# Reading an Interface Through Substitutions: A Nanobody on a Helix-Turn-Helix Domain

A single glutamate is the most distinctive feature of this site. It lies on a target helix, and the starting binder approaches it with a lysine, a methionine and a framework phenylalanine, so charge and greasy contact meet at one residue. The target is an HTH domain-containing protein from Haliscomenobacter sp., and the sequence shown may be only one domain of it. The binder is a nanobody, a single antibody domain that contacts its target mainly through three loops, CDR1 to CDR3.

Target sequence: MKYQETLYRLNTLLDCLQQHKEVCIDELLASLQVPRTTLTRDIERLQSLGHEIEFCRKRRAYILIE

Starting binder sequence: QVQLVESGGGLVQAGGSLRLSCAASGATDSLLSMTWFRQAPGKEREFVAAVNLGDGSTTYLPSVKGRFTISRDNAKNTVYLQMSSLKPEDTAVYYCGGMSLDSTRFYRLNKYWGQGTQVTVSS

The two are predicted to dock like this:
């Protein structure tokens, strides 16, 4: 059950970044109801799978780079 | 599938107050969160405040904490930003954002934006 929640969340994050290219971290945290550390680990996992995701400090947003 | 319309902006003197509203319509039952952003001339868009529509938890940009309050009506169709102790640096176009789960694809987050409402704080 809990590992399915993680896979669901990872798919959700990846899909969101693929659709919008840039997503505010504060908006993601409000929507997903996970601690910031969980979101950071999720992004790191997506990066380890080969997705080019960067963080923009000025906009406080994750950005998917082609 | 969700439309967001901001209202309540205007011109106000420093130290004054203003309440912004963001009315959501359409498939609003799927909304997970609503967020206020702002963008001042020549600056990047900036997060202001967010509310989780499930548990009501809120977060704020540090520079507005204590001065601004995000809240929602009982039906959770309208989100408010009560702004107090306004300063000239709060001058910006304020945008309402929302995220929802797609009813046909359980893992898709849809993101919606309103058209913005201008807030101008004079000295």
């Amino acid at each position: 059950m809990k590992y399915q929640e993680t896979l669901y969340r990872l798919n959700t994050l990846l899909d969101c970044l693929q659709q919008h290219k840039e997503v505010c971290i504060d908006e993601l945290l409000a929507s997903l109801q996970v601690p910031r550390t969980t979101l950071t680990r999720d992004i790191e996992r997506l990066q380890s799978l080969g997705h080019e995701i960067e963080f923009c400090r000025k906009r406080r947003a994750y950005i998917l780079i082609e | 599938q969700v439309q967001l319309v901001e209202s309540g902006g205007g011109l106000v003197q420093a130290g004054g107050s203003l309440r912004l509203s963001c009315a959501a319509s359409g498939a609003t039952d799927s909304l997970l969160s609503m967020t206020w952003f702002r963008q001042a001339p020549g600056k990047e868009r900036e997060f202001v405040a967010a509310v989780n529509l499930g548990d009501g938890s809120t977060t704020y940009l540090p520079s507005v904490k204590g001065r601004f309050t995000i809240s929602r009506d009982n039906a959770k169709n309208t989100v408010y930003l009560q702004m107090s102790s306004l300063k000239p640096e709060d001058t910006a176009v304020y945008y309402c954002g929302g995220m929802s789960l797609d009813s046909t694809r359980f893992y898709r987050l849809n993101k919606y934006w309103g058209q913005g409402t201008q807030v101008t704080v004079s000295s």

Residues were numbered sequentially along each chain, not by an antibody scheme. The glutamate is the target's Glu27. In the starting model, binder Lys111 formed a salt bridge with it, while Met99 and Phe37 packed against it. Elsewhere, CDR3 residues 106 to 109 lay along target helix residues Tyr8 to Gln19, CDR1 Ser33 met Ala30 and Ser31, CDR2 reached Gln33, and framework Glu44 paired with Arg59.

Structures and changes in binding alike were computed, never measured. Each variant was compared with the reference, meaning the best design so far, and replaced it only if predicted to bind better.

## S100G/R105N

Binding to the target was examined for the S100G/R105N variant, and the predicted result was a gain over the reference, here the starting design. Both substitutions lie in CDR3, and neither the old nor the new side chains made a steady target contact. The one recorded change was a loss: binder Leu109 no longer packed on target Cys16. The contacts therefore do not explain the gain, and the two substitutions cannot be separated. This variant became the new reference.

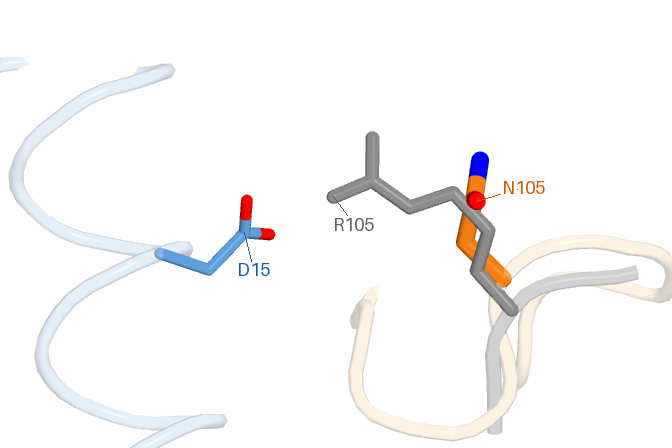
Close-up of R105N near target Asp15, with the old side chain in gray, the new one in orange and the target in blue. Throughout, dashed lines are the polar contacts of just the one model drawn; some don't hold up in repeat predictions, and the text doesn't count them.

## Y107R/L109G

In this model, Y107R/L109G appeared to leave the binder far worse at binding the target. In the reference, CDR3 Tyr107 packed on target Tyr8, Asn11 and Asp15, with a backbone hydrogen bond to Thr12, and Leu109 packed on Thr12. Arg107 kept only the Tyr8 contact. Gly109 made backbone hydrogen bonds to Asp15 and Gln19 but had no side chain to pack. The likely cost was the loss of an aromatic and a hydrophobic group together, though the pair does not show which mattered more. The reference stayed as it was.

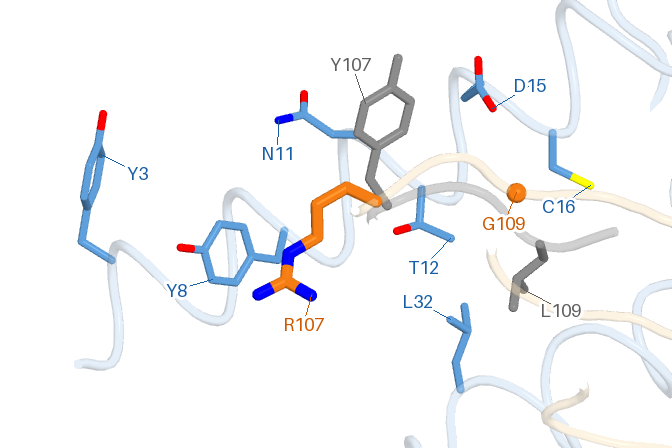
Close-up of Y107R and L109G, with target residues including Tyr8, Asn11, Thr12 and Asp15.

## A50G/K111N

The binder with A50G/K111N was predicted to be a far weaker hit than the reference. Ala50, in CDR2, had only marginal contact with target Asp26 and Ala30. Lys111, in CDR3, packed on His20 and formed the salt bridge with Glu27. The model could not place the variant reliably, so its new contacts are unknown. Asparagine is neutral and cannot replace lysine's charge opposite Glu27, which may account for much of the loss, but A50G was changed at the same time. The reference was kept.

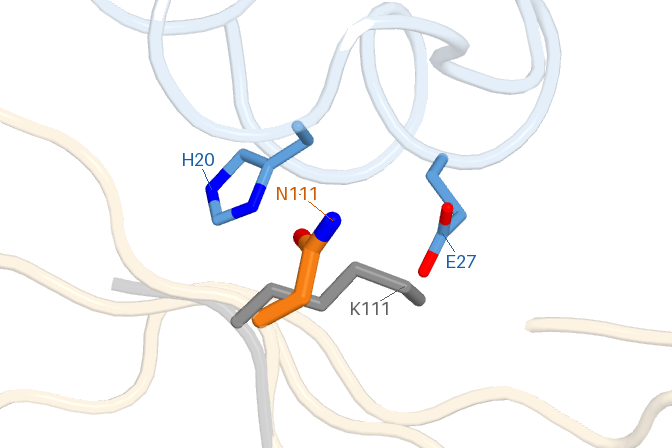
Close-up of K111N laid onto the earlier design's pose, with target His20 and Glu27.

## K111S

After K111S, the binder was predicted to hold on to the target far more loosely than the reference did. This substitution tested position 111 alone. Ser111 still packed on target His20 and gained a backbone hydrogen bond to it, but the salt bridge with Glu27 was gone. Serine is short and uncharged, so the loss probably reflects the missing positive charge, which the contact with His20 did not offset. Lys111 was retained.

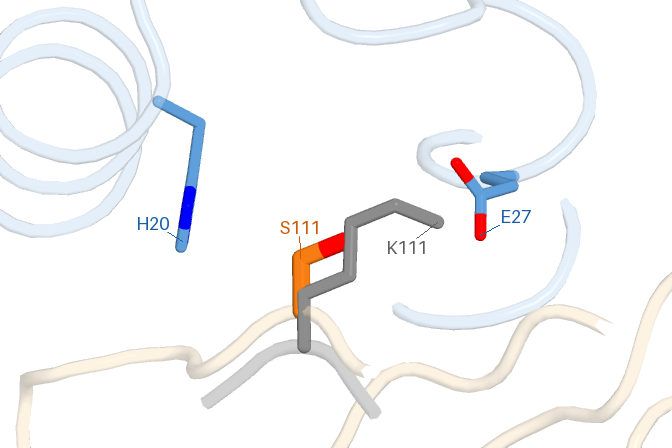
Close-up of K111S, with target His20 and Glu27.

## Y107P

Binding to the target was examined for the Y107P variant, and the predicted result was a loss relative to the reference. The CDR3 tyrosine's packing on target Tyr8, Asn11 and Asp15 disappeared, as did its backbone hydrogen bond to Thr12; Pro107 only grazed Thr12. The neighboring Phe106 also lost its backbone hydrogen bond to Tyr8. New contacts from Met99 to Val23 and from Leu109 to Cys16 did not compensate. Proline is smaller than tyrosine and has no aromatic ring, a plausible reason for the lost packing. Tyr107 stayed in the reference.

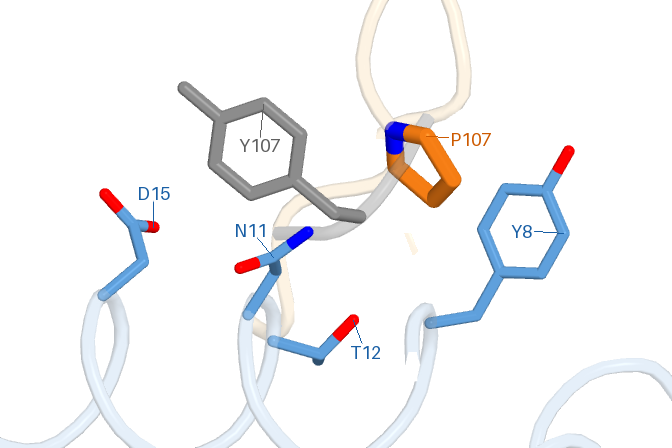
Close-up of Y107P, with target Tyr8, Asn11, Thr12 and Asp15.

## L109F

In this model, L109F appeared to leave the binder far worse at binding the target. Leu109, in CDR3, packed on target Thr12 in the reference. With phenylalanine there, the model gave no dependable placement, so no new contacts can be read. Both side chains are hydrophobic, but phenylalanine is larger and aromatic; the inference is that this spot has little room for the extra bulk. The reference did not change.

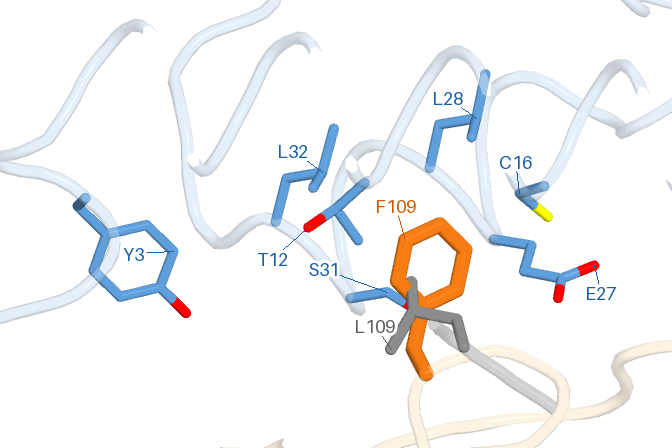
Close-up of L109F, with target residues including Thr12, Cys16, Glu27 and Leu28.

## S33R

The binder with S33R was predicted to be a far weaker hit than the reference. Ser33, in CDR1, packed on target Ala30 and Ser31 and hydrogen-bonded to Ser31. These are small partners, met by a small polar side chain. The arginine variant could not be placed with confidence. Arginine is much longer than serine, and crowding is the likeliest problem; its positive charge, even with Glu27 nearby, brought no predicted benefit. Ser33 was kept.

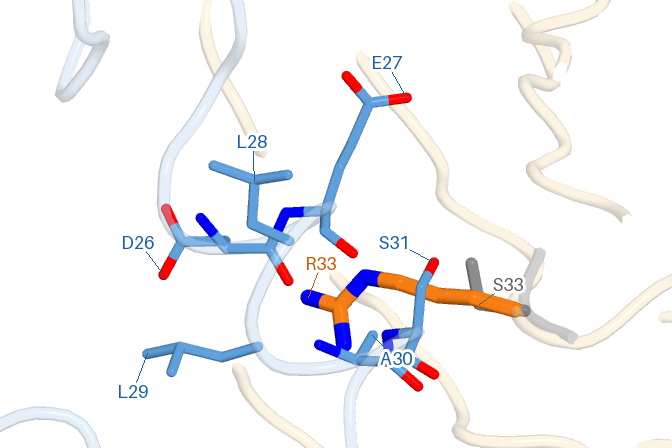
Close-up of S33R laid onto the earlier design's pose, with target residues including Glu27, Ala30 and Ser31.

## S33T/M99N

After S33T/M99N, the binder was predicted to hold on to the target far more loosely than the reference did. In the reference, Ser33 made its contacts with target Ala30 and Ser31, while CDR3 Met99 packed on Glu27 and Ser31. The model settled on no trustworthy pose for the variant. Asparagine is polar and shorter than methionine, so hydrophobic packing may have been lost, but threonine arrived at the same time and the blame cannot be divided. The reference carried on unchanged.

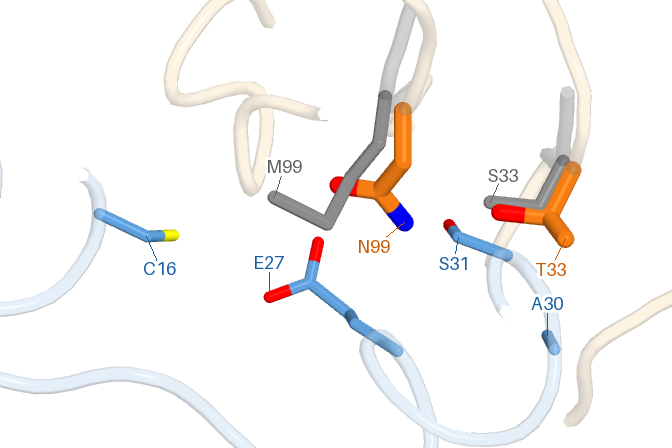
Close-up of S33T and M99N laid onto the earlier design's pose, with target Cys16, Glu27, Ala30 and Ser31.

## S33T/N52Q

Binding to the target was examined for the S33T/N52Q variant, and the predicted result was a loss relative to the reference. This time the pose was readable. Thr33 packed on target Glu27 instead of Ala30 and Ser31, and the hydrogen bond to Ser31 was lost. In CDR2, Asn52 had bonded through its side chain to the backbone of Ala30; Gln52 bonded to the backbone of Asp26 instead and packed on Ala30. Binder Arg45 also moved close to target Arg59, placing like charges together. Slightly larger side chains seem to have shifted the local fit, though neither can be blamed alone. The reference remained.

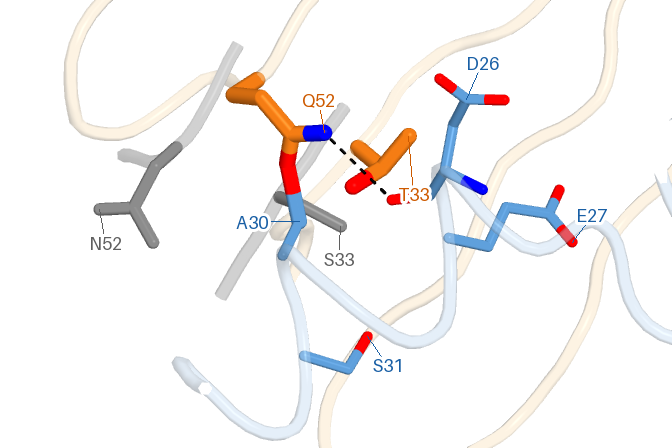
Close-up of S33T and N52Q, with target Asp26, Glu27, Ala30 and Ser31.

## S33Y/F106W

In this model, S33Y/F106W appeared to leave the binder far worse at binding the target. Ser33 had its usual contacts with target Ala30 and Ser31; Phe106, in CDR3, packed on Tyr8 and made a backbone hydrogen bond to it. No reliable pose emerged for the variant. Tyrosine is far bulkier than serine, so crowding at position 33 is a reasonable suspicion, but F106W cannot be excluded as a cause. Both original residues were retained.

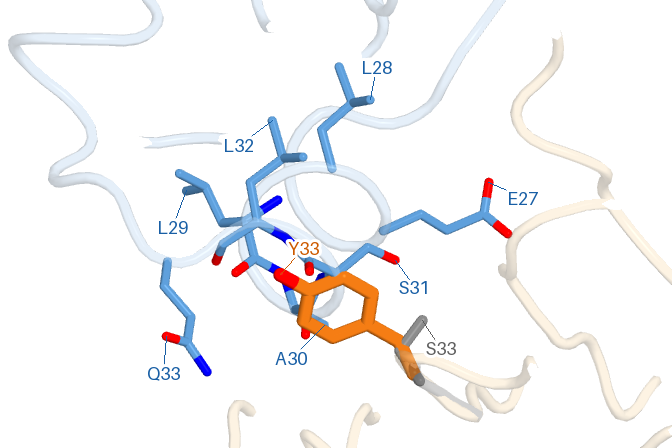
Close-up of S33Y laid onto the earlier design's pose, with target residues including Glu27, Ala30, Ser31 and Gln33.

## R108K

The binder with R108K was predicted to be a weaker hit than the reference. Arg108, in CDR3, packed on target Asp15 and Gln19 and formed a salt bridge with Asp15. Lys108 turned to Gln19, packing on it and hydrogen-bonding to it, but no longer paired with Asp15. Lysine has the same positive charge, so charge alone was evidently not enough; arginine's broader charged group may serve both neighbors better. Arg108 stayed.

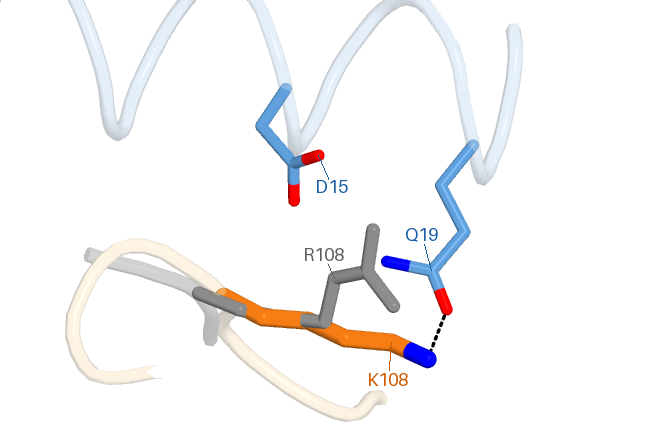
Close-up of R108K, with target Asp15 and Gln19.

## F106P

After F106P, the binder was predicted to hold on to the target more tightly than the reference did. Phe106 had both packed on target Tyr8 and bonded to it through its backbone. Pro106 kept the backbone hydrogen bond and gave up the packing. Tyr107 also stopped packing on Asp15. The phenylalanine ring was evidently dispensable in the model, but the contacts do not show why proline was better. This variant became the new reference, carrying Pro106 forward.

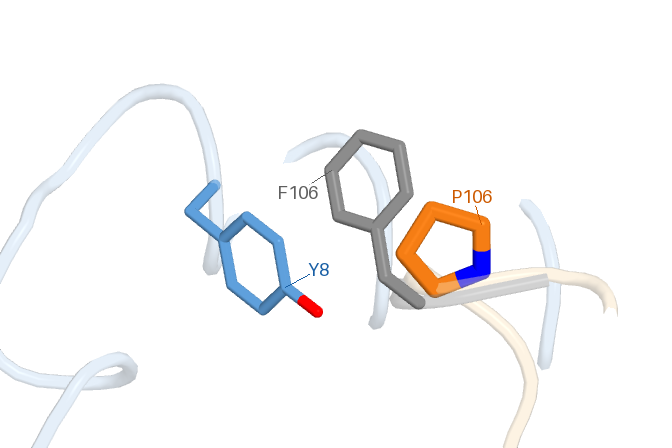
Close-up of F106P, with target Tyr8.

## L109S

Binding to the target was examined for the L109S variant, and the predicted result was a large loss relative to the reference. Leu109 now packed on target Thr12 and made a backbone hydrogen bond to His20. Ser109 made backbone hydrogen bonds to Asp15 and Gln19 instead, without the packing. Contacts farther away also went, including Leu32 on Tyr3 and Asp55 with Gln33. Serine is small and polar, so the lost hydrophobic packing is the probable reason. The reference kept Leu109.

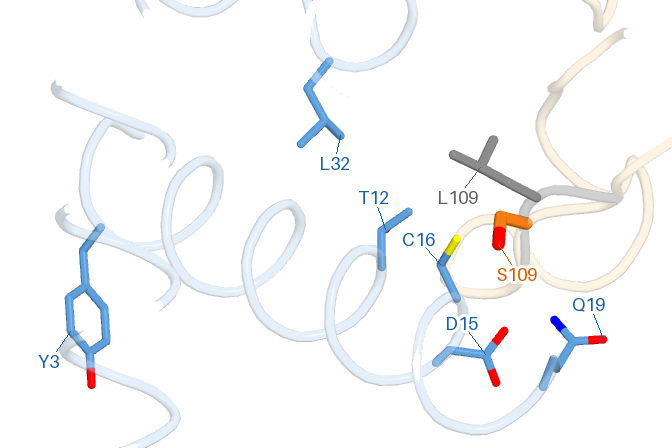
Close-up of L109S, with target residues including Thr12, Asp15, Cys16 and Gln19.

## K111W

In this model, K111W appeared to leave the binder far worse at binding the target. The reference lysine formed its salt bridge with target Glu27. The tryptophan variant had no pose firm enough to interpret. Tryptophan is large, aromatic and uncharged, so it could offer Glu27 no opposite charge; its bulk may have added to the trouble. Lys111 was retained.

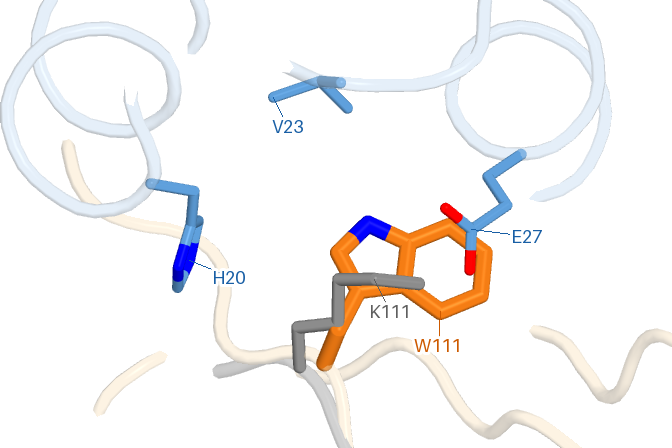
Close-up of K111W laid onto the earlier design's pose, with target His20, Val23 and Glu27.

## G98N

The binder with G98N was predicted to be a weaker hit than the reference. Gly98, at the start of CDR3, came only marginally near target Glu27, and Asn98 made no steady contact at all. The other recorded change was the loss of CDR1 Leu32's packing on Tyr3. These small differences do not clearly explain the result. Glycine stayed in place.

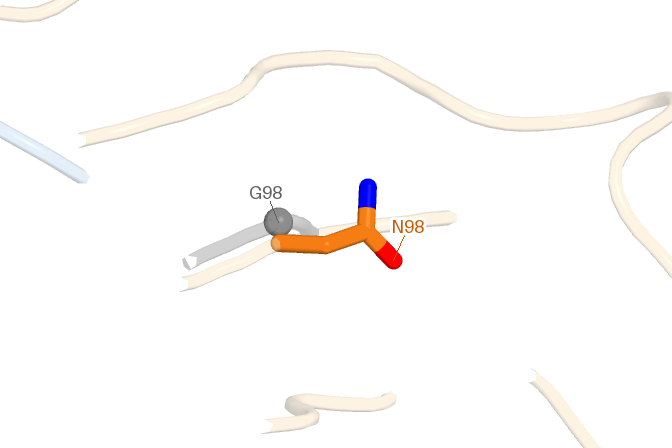
Close-up of G98N, where no target residue is close enough to be drawn.

## P106V/R108N

After P106V/R108N, the binder was predicted to hold on to the target far more loosely than the reference did. Val106 preserved the backbone hydrogen bond to target Tyr8 and even packed on it. Asn108 kept a hydrogen bond to Gln19 but lost the salt bridge with Asp15, and Tyr107 lost its backbone hydrogen bond to Thr12. Asparagine's lack of charge offers a likely partial reason, though P106V may have contributed. The reference was unchanged.

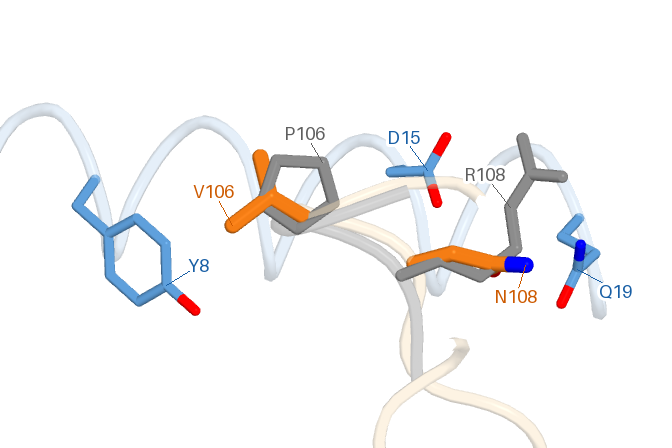
Close-up of P106V and R108N, with target Tyr8, Asp15 and Gln19.

## D55N/L101E

Binding to the target was examined for the D55N/L101E variant, and the predicted result was a gain over the reference. In CDR2, Asn55 kept the hydrogen bond to target Gln33 that Asp55 had made. In CDR3, Leu101 had barely approached Lys2 and Tyr3, whereas Glu101 formed a salt bridge with Lys2 and a hydrogen bond to Tyr3. A negative side chain opposite a lysine is sensible chemistry and may explain the gain, but the substitutions were never separated. This variant became the new reference.

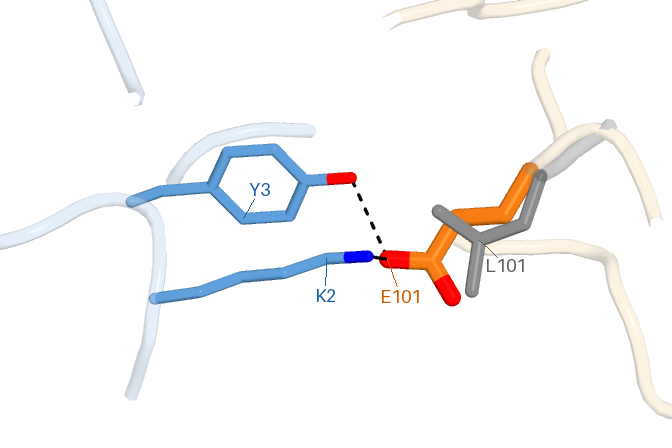
Close-up of L101E, with target Lys2 and Tyr3.

## R108H/K111N

In this model, R108H/K111N appeared to leave the binder far worse at binding the target. The reference used Arg108 to pair with target Asp15 and Lys111 to pair with Glu27. The variant's pose was too uncertain to reveal what replaced those contacts. Asparagine is neutral and histidine is at most weakly charged near neutral pH, so weakened charge pairing is the natural inference, with the shares of the two unknown. Both original residues were kept.

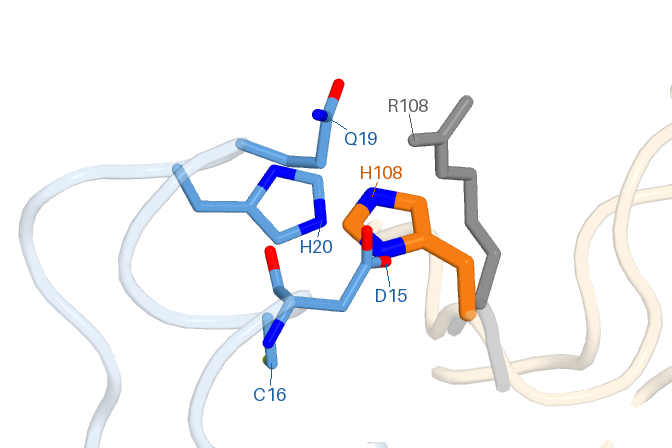
Close-up of R108H laid onto the earlier design's pose, with target Asp15, Cys16, Gln19 and His20.

## S33H

The binder with S33H was predicted to be a far weaker hit than the reference. Yet His33 retained the packing on target Ala30 and Ser31 and the hydrogen bond to Ser31, and added packing on Glu27. Meanwhile, Met99 lost its packing on Glu27 and framework Phe47 lost Cys24. Histidine's larger ring may have displaced these neighbors, but the contacts do not fully account for so large a drop. The reference kept Ser33.

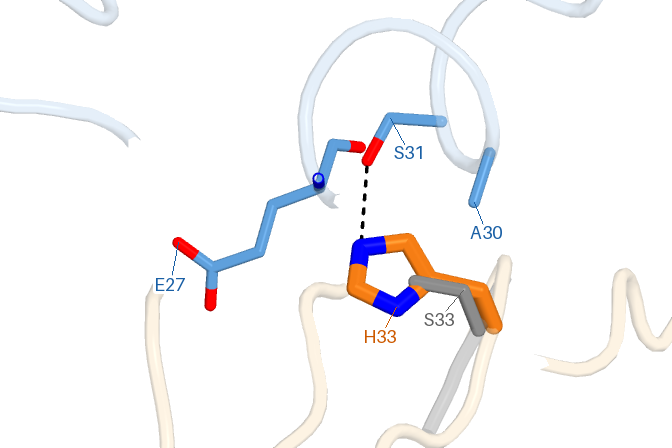
Close-up of S33H, with target Glu27, Ala30 and Ser31.

## The best design and what the target wants

The best design was the D55N/L101E variant, which also carried S100G, R105N and F106P. It was predicted to bind far better than the starting design, through a confidently modelled interface.

Final binder sequence: QVQLVESGGGLVQAGGSLRLSCAASGATDSLLSMTWFRQAPGKEREFVAAVNLGNGSTTYLPSVKGRFTISRDNAKNTVYLQMSSLKPEDTAVYYCGGMGEDSTNPYRLNKYWGQGTQVTVSS

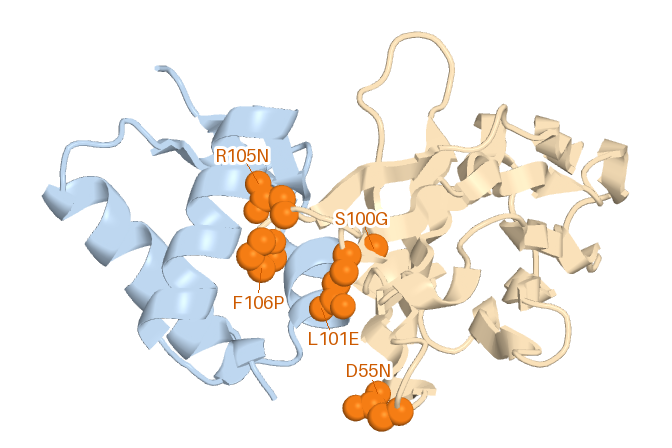
The whole final complex, with the target in pale blue, the binder in pale orange, and the side chains that differ from the start as orange spheres.

The predictions favor a binder that matches this site's charges and respects its tight spots. Position 111 calls for lysine opposite Glu27: serine and tryptophan each failed badly alone, and asparagine did so in two pairs. Position 108 favors arginine, facing Asp15 and Gln19. Lysine was worse even with its charge intact, while asparagine and histidine were tested only in company.

Position 109 favors leucine, a mid-sized hydrophobic residue. Phenylalanine and serine were each far worse alone, and glycine fared badly in a pair. Position 107 favors tyrosine against the Tyr8 and Asn11 stretch; proline was worse alone, and arginine came with another change.

Position 33 wants a small serine beside Ala30 and Ser31. Arginine and histidine were far worse alone, and pairs containing threonine or tyrosine also lost. The histidine case warns that keeping contacts does not guarantee a good prediction.

Other lessons are looser. Proline was favored over phenylalanine at 106, where the backbone bond to Tyr8 survived. Glycine was favored over asparagine at 98. Glutamate at 101, facing Lys2, is attractive, but its benefit was seen only together with Asn55. Gly100 and Asn105 likewise helped as a pair, for reasons the contacts leave open. Met99 and Asn52 are best kept provisionally, since their replacements were tried only alongside S33T. Framework Phe37, Glu44 and Phe47 also touch the target, but were never varied, so their importance remains untested.

What to avoid, on these predictions, is removing charge opposite Glu27 or Asp15, placing bulk at 33 or 109, and trading the packing of Tyr107 or Leu109 for small or polar groups.